User: The target is a DUF7282 domain-containing protein from Halomonas.

Target sequence: MMLRYSLAAAALTFGLAGTAAAQSLEVSAQSAGDTATVDAVDVDEAAFVVVHESDAEGNIVAPASIGHAAVAAGVETAIRIPLEREVTAGERLFVMLHRDSGEPGVYEFGPGSVDVDPPMIREGKPVVRPVPVQ

Starting binder: QRKLSITAEQAREKLEDFQRQFEEIKARPDLKAAEDLYSRAMGTYIRVEIVVDEFEEEGFESEEDERQYVELDEIGKEALALLDEIKRFIKRLQ

All structures and outcomes here are computed predictions, not measurements. What do I46Y and D53Q do together?

Reply: Binder Ile46 rests against target Ile60, Met96 and Pro126, while binder Asp53 forms a salt bridge with target Lys125. The variant scores far below the starting design, which remains the reference. No reliable complex emerges. Tyrosine may be too bulky for that nonpolar patch, but neither substitution is tested alone.

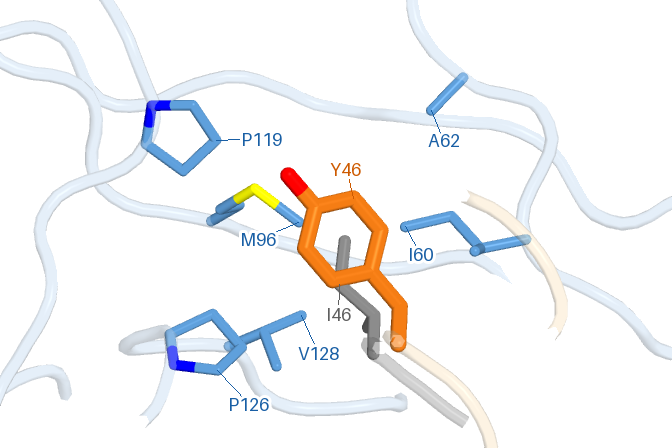
I46Y beside target Ile60, Met96 and Pro126, with the old side chain gray, the new one orange and target residues blue. In every panel, a dashed line is a polar contact in that particular model; the text follows the consensus of the predictions, so the two can differ.

User: What about E49D with I50F?

Reply: Binder Glu49 touches target Pro126, and binder Ile50 meets target Phe94, Val128 and Pro130. This pair is predicted to bind more weakly. Its placement is uncertain, so shorter reach at 49 and crowding at 50 are only possible explanations.

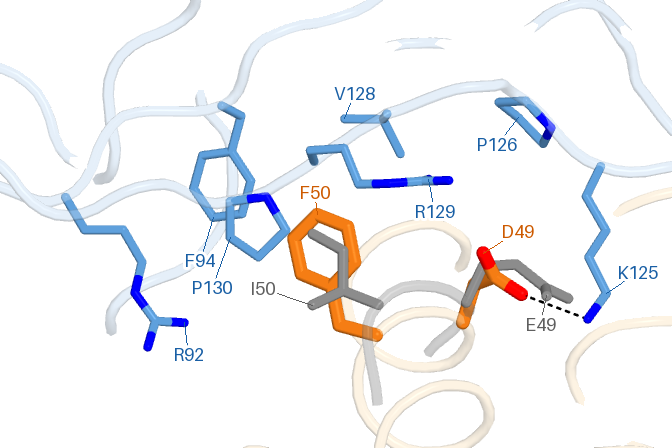
E49D and I50F with target Phe94, Pro126, Val128 and Pro130.

User: And M42L?

Reply: Binder Met42 lies against target Pro119. The substitution is computed to be favorable and enters the reference. Leucine keeps that contact, and its less flexible, branched side chain may fit the proline ring better.

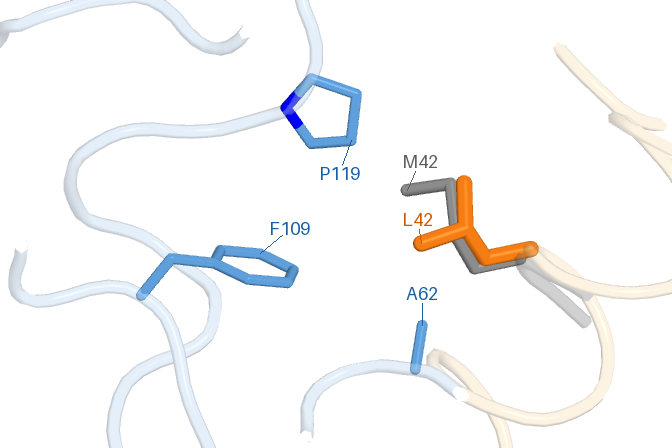
M42L near target Ala62, Phe109 and Pro119.

User: How does K91E fare?

Reply: Binder Lys91, on the third helix, only grazes target Asp115. The variant scores about level with the reference and is not kept. Glutamate contacts that aspartate despite their like charges, suggesting that charge matters little at this edge.

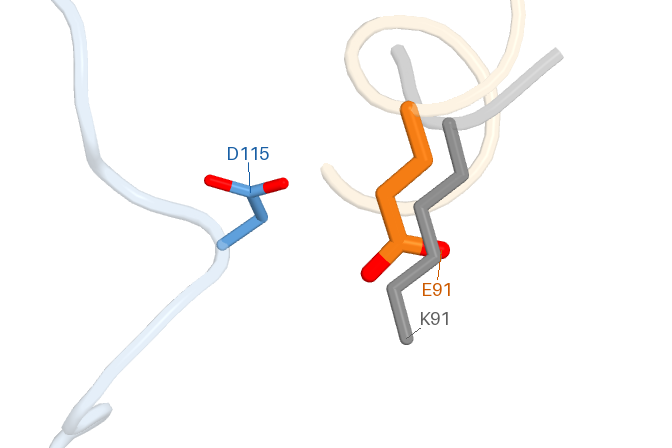
K91E beside target Asp115.

User: What happens with Y45R and E49F?

Reply: Binder Tyr45 lies against target Ile121 and Pro126 and hydrogen-bonds to the backbone of target Gly124. Binder Glu49 shares the proline. Predicted binding is much weaker, with no dependable pose. Losing a ring that supplies both packing and a hydrogen bond could be costly, though E49F may also contribute.

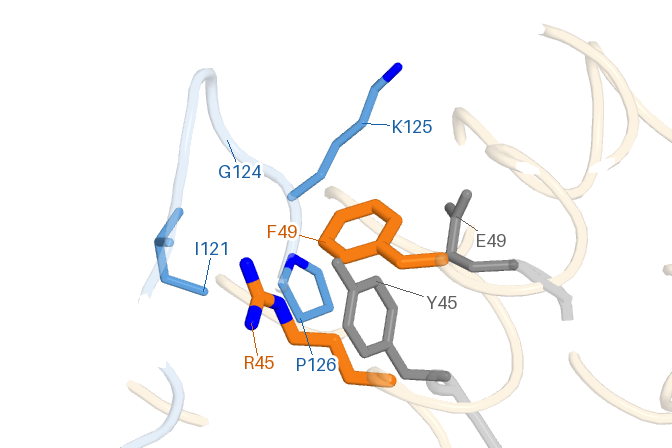
Y45R and E49F with target Ile121, Gly124, Lys125 and Pro126.

User: And Y45E with E56Y?

Reply: This replaces the same tyrosine along with binder Glu56, which pairs with target Lys125. The variant scores far below the reference. Its contacts cannot be assigned reliably, but glutamate is probably a poor replacement for a ring on a nonpolar surface. The pair leaves each substitution's share unresolved.

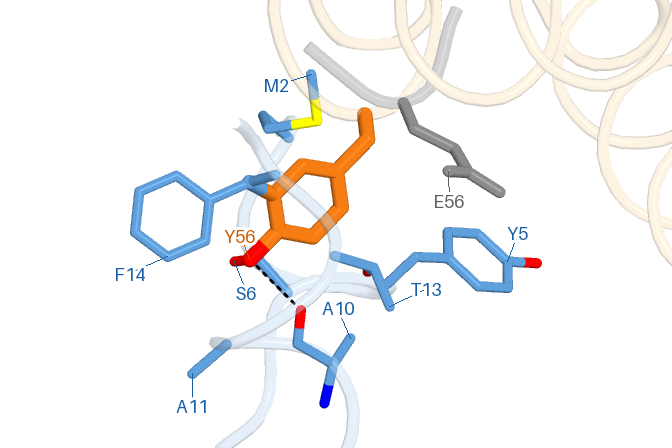
E56Y with target Met2, Tyr5 and Phe14 among the residues drawn.

User: What do S39E and E49D give?

Reply: Binder Ser39 lightly brushes target Ala62, Pro63 and Val114, and binder Glu49 meets target Pro126. The combination is computed to be strongly unfavorable and yields no trustworthy arrangement. There may be little room for glutamate at 39, although E49D also appears in an earlier unfavorable pair.

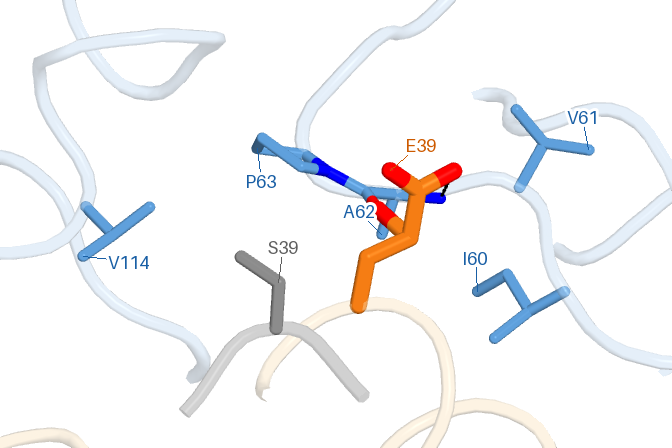
S39E near target Ala62, Pro63 and Val114.

User: What about E56A alone?

Reply: Binder Glu56 has a salt bridge to target Lys125. Predicted binding is essentially unchanged, and the reference stays. Alanine makes no lasting target contact, so this bridge appears dispensable, and its loss is unlikely to explain the result of Y45E with E56Y.

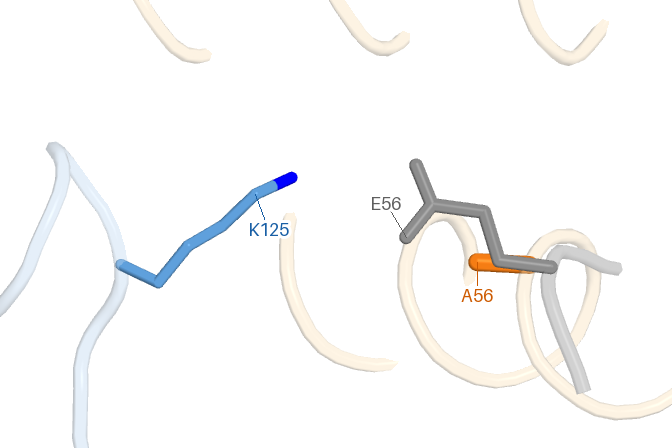
E56A beside target Lys125.

User: How do I46W and R47Y compare?

Reply: Binder Ile46 nestles among target Ile60, Met96, Pro126 and Val128, while binder Arg47 touches and hydrogen-bonds to target Asn59. The variant is predicted to bind far more weakly. No reliable pose is available. Both aromatic replacements at 46 fit the idea of a size limit, but each comes with another substitution.

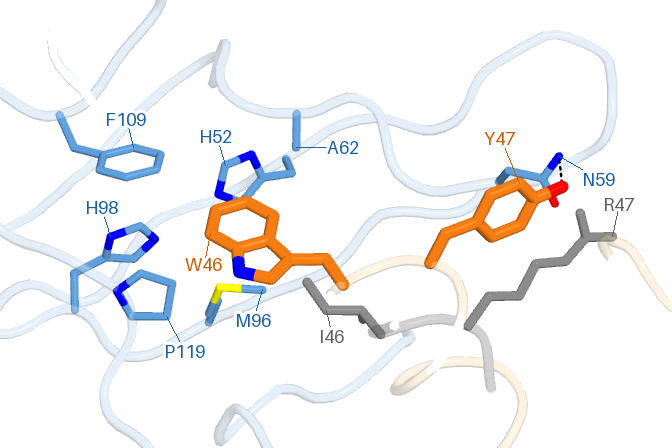
I46W and R47Y with target Asn59, Met96, Phe109 and Pro119.

User: And G43E with R47A?

Reply: Binder Gly43 scarcely reaches target Ile60, and binder Arg47 has its hydrogen bond to target Asn59. This variant scores far above the reference and replaces it.

Binder Glu43 lies against target Ile60 and hydrogen-bonds to the backbone of target Ala62. Binder Ala47 still touches target Asn59, which now bonds to the backbone of binder Ser5. Glutamate plausibly fills a gap while alanine lets the binder's loop approach, but the gain belongs to the pair.

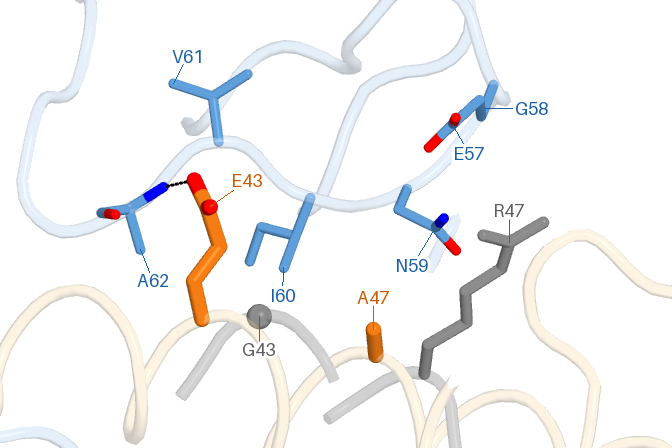
G43E and R47A along target Asn59, Ile60, Val61 and Ala62.

User: What does D53Y do?

Reply: Binder Asp53 pairs with target Lys125. The substitution is computed to be about neutral and is not adopted. Tyrosine instead lies against target Arg129 and Pro130. Other contacts shift, including loss of binder Glu56's salt bridge, so gains and losses may cancel.

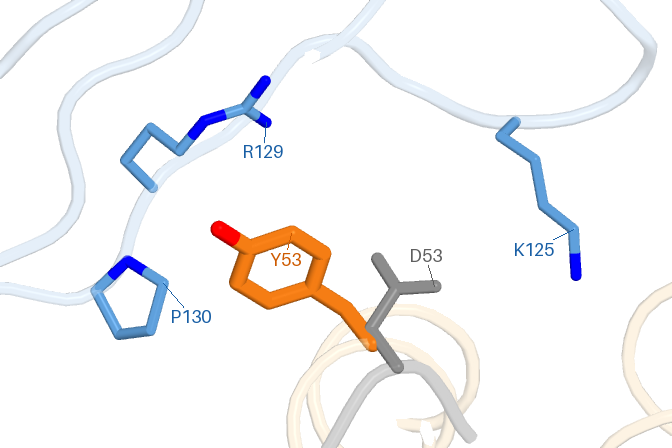
D53Y with target Lys125, Arg129 and Pro130.

User: And D53Y together with K91E?

Reply: Binder Asp53 has that same bridge, while binder Lys91 has no persistent target partner. The score is about the same, leaving the reference in place. Tyrosine again meets target Arg129 and Pro130, and binder Glu91 stays unengaged. Both positions seem tolerant of these changes.

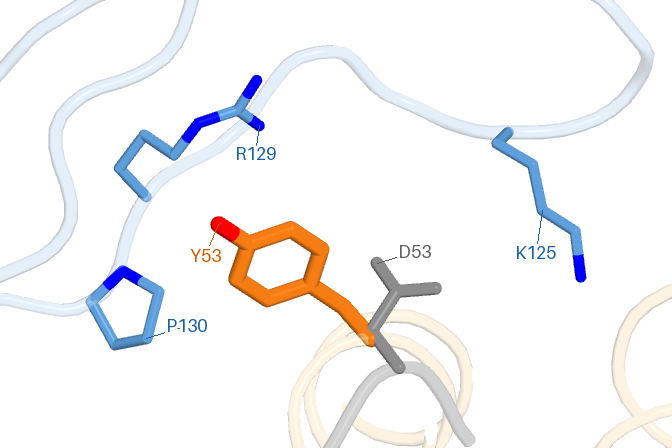
D53Y in the paired variant, near target Lys125, Arg129 and Pro130.

User: What about E49S and L80E?

Reply: In this reference, binder Glu49 forms a salt bridge with target Lys125 besides touching Pro126, and binder Leu80 rests on target Gly124. The variant is predicted to bind much more weakly. Serine keeps the proline contact but loses the bridge, and binder Glu80 only skims target Ile121 and Gly124. Binder Leu42 also leaves target Pro119. Lost charge pairing and looser packing may both matter.

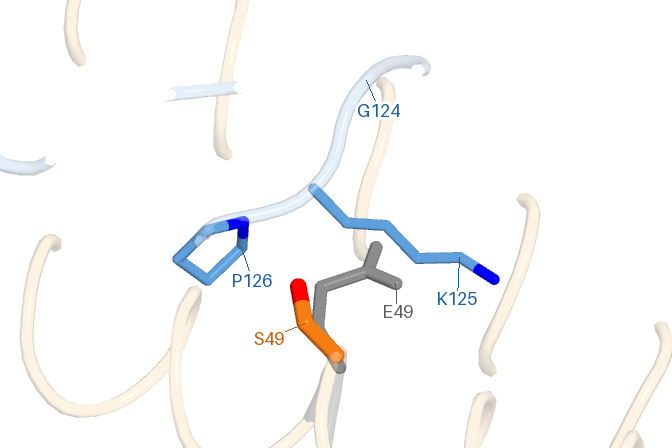
E49S beside target Gly124, Lys125 and Pro126.

User: How do A47R and V52L fare?

Reply: Binder Ala47 contacts target Asn59, and binder Val52 just reaches target Lys125. The pair scores far below the reference. Arginine still touches the asparagine, and leucine grazes target Arg4 and Lys125. However, binder Ser5 loses its hydrogen bonds to target Asn59, and binder Glu43 loses its bond to target Ala62. This suggests that a small residue at 47 leaves room for those bonds, though V52L cannot be excluded as a cause.

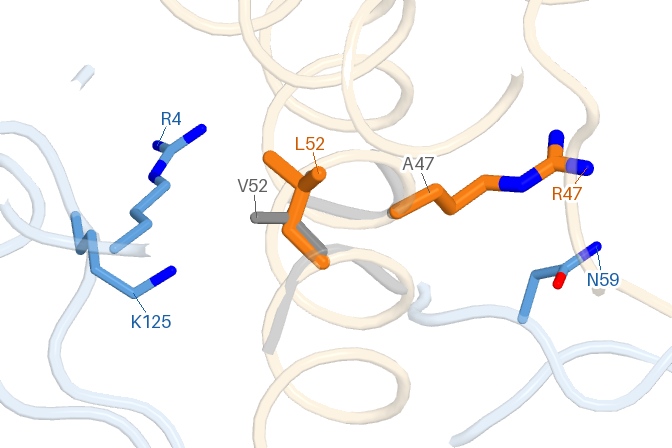
A47R and V52L near target Arg4, Asn59 and Lys125, with the old binder overlaid on the new pose.

User: And E49V by itself?

Reply: Binder Glu49 bridges to target Lys125 and touches Pro126. The substitution is computed to be unfavorable. Valine contacts both target residues but cannot pair with the lysine's charge, which points to a useful salt bridge here.

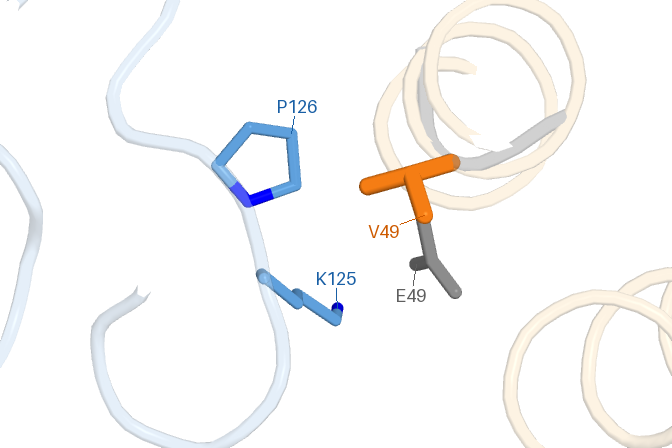
E49V with target Lys125 and Pro126, the old binder superimposed on the new pose.

User: What happens with S39G and K87M?

Reply: Binder Ser39 sits against target Pro63, while binder Lys87 has marginal contact with target Asp115 and Pro118. The variant is predicted to bind more tightly and becomes the reference. Glycine only brushes target Ala62 and Pro63, methionine settles against target Val114 and Asp115, and binder Leu80 gains contact with target Ile121. Less bulk at 39 and more nonpolar surface at 87 may seat the helices better, but their effects are not separated.

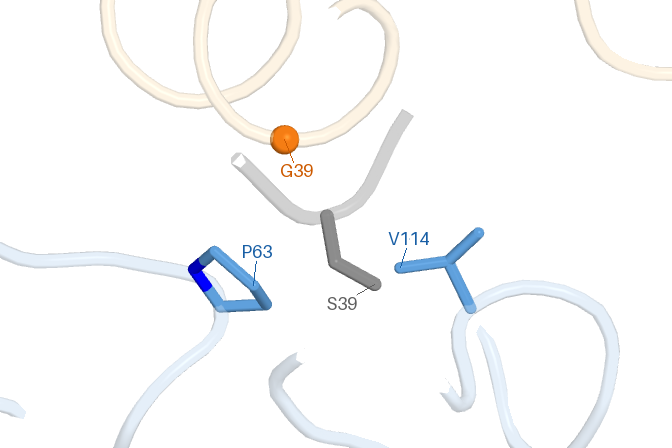
S39G near target Pro63 and Val114.

User: What about S5T?

Reply: Binder Ser5 hydrogen-bonds to target Asn59 through both backbone and side chain. The variant scores on a par with the reference and is not carried forward. Threonine preserves both bonds, probably because it also has a hydroxyl, and its added contact with target Gly58 brings no evident benefit.

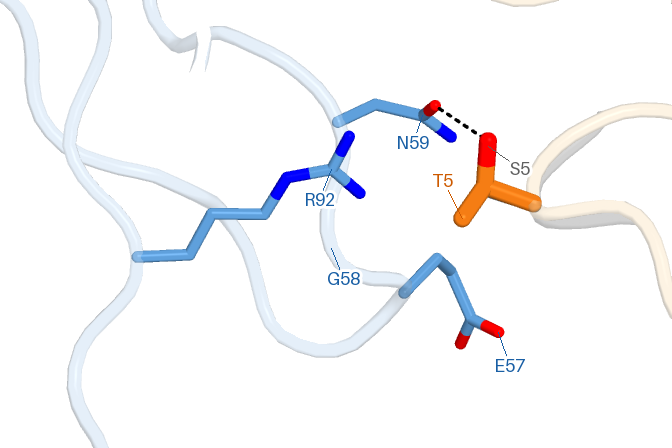
S5T beside target Gly58 and Asn59.

User: Which design is best overall, and what does this target want from a binder?

Reply: The best carries S39G, M42L, G43E, R47A and K87M. It scores far above the start and has a confidently predicted interface.

Its sequence: QRKLSITAEQAREKLEDFQRQFEEIKARPDLKAAEDLYGRALETYIAVEIVVDEFEEEGFESEEDERQYVELDEIGKEALALLDEIMRFIKRLQ

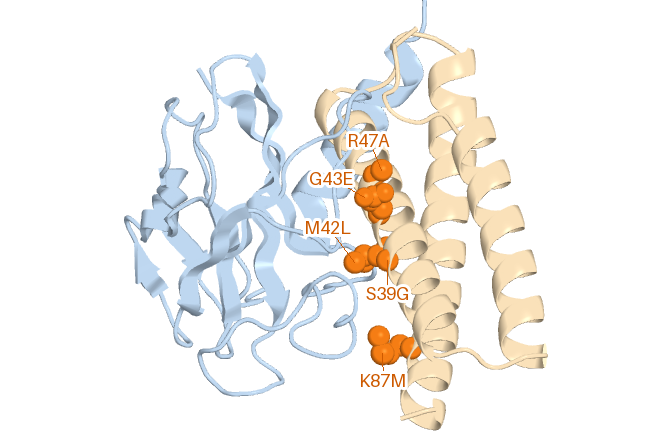
The whole final complex, with the target pale blue, the binder pale orange and side chains that differ from the start as orange spheres.

The predictions favor a nonpolar core on the binder's second helix: Leu42 against target Phe109 and Pro119, Ile46 against target Ile60, Met96 and Pro126, and Ile50 against target Phe94 and Val128. Binder Tyr45 adds ring packing and a hydrogen bond to the backbone of target Gly124.

Around that core, they favor binder Glu49 pairing with target Lys125, and binder Glu43 reaching the backbone of target Ala62, accompanied by a small Ala47 that appears to let binder Ser5 reach target Asn59. Nonpolar Leu80 and Met87 on the binder's third helix extend the packing, with Gly39 favored alongside Met87. Binder positions 53, 56 and 91 tolerate the single substitutions tried.

The predictions argue against removing the charge at binder position 49. On the less certain evidence of paired substitutions, they also discourage aromatic residues at 46 or 50, charged residues at 39, 45 or 80, and bulk at 47.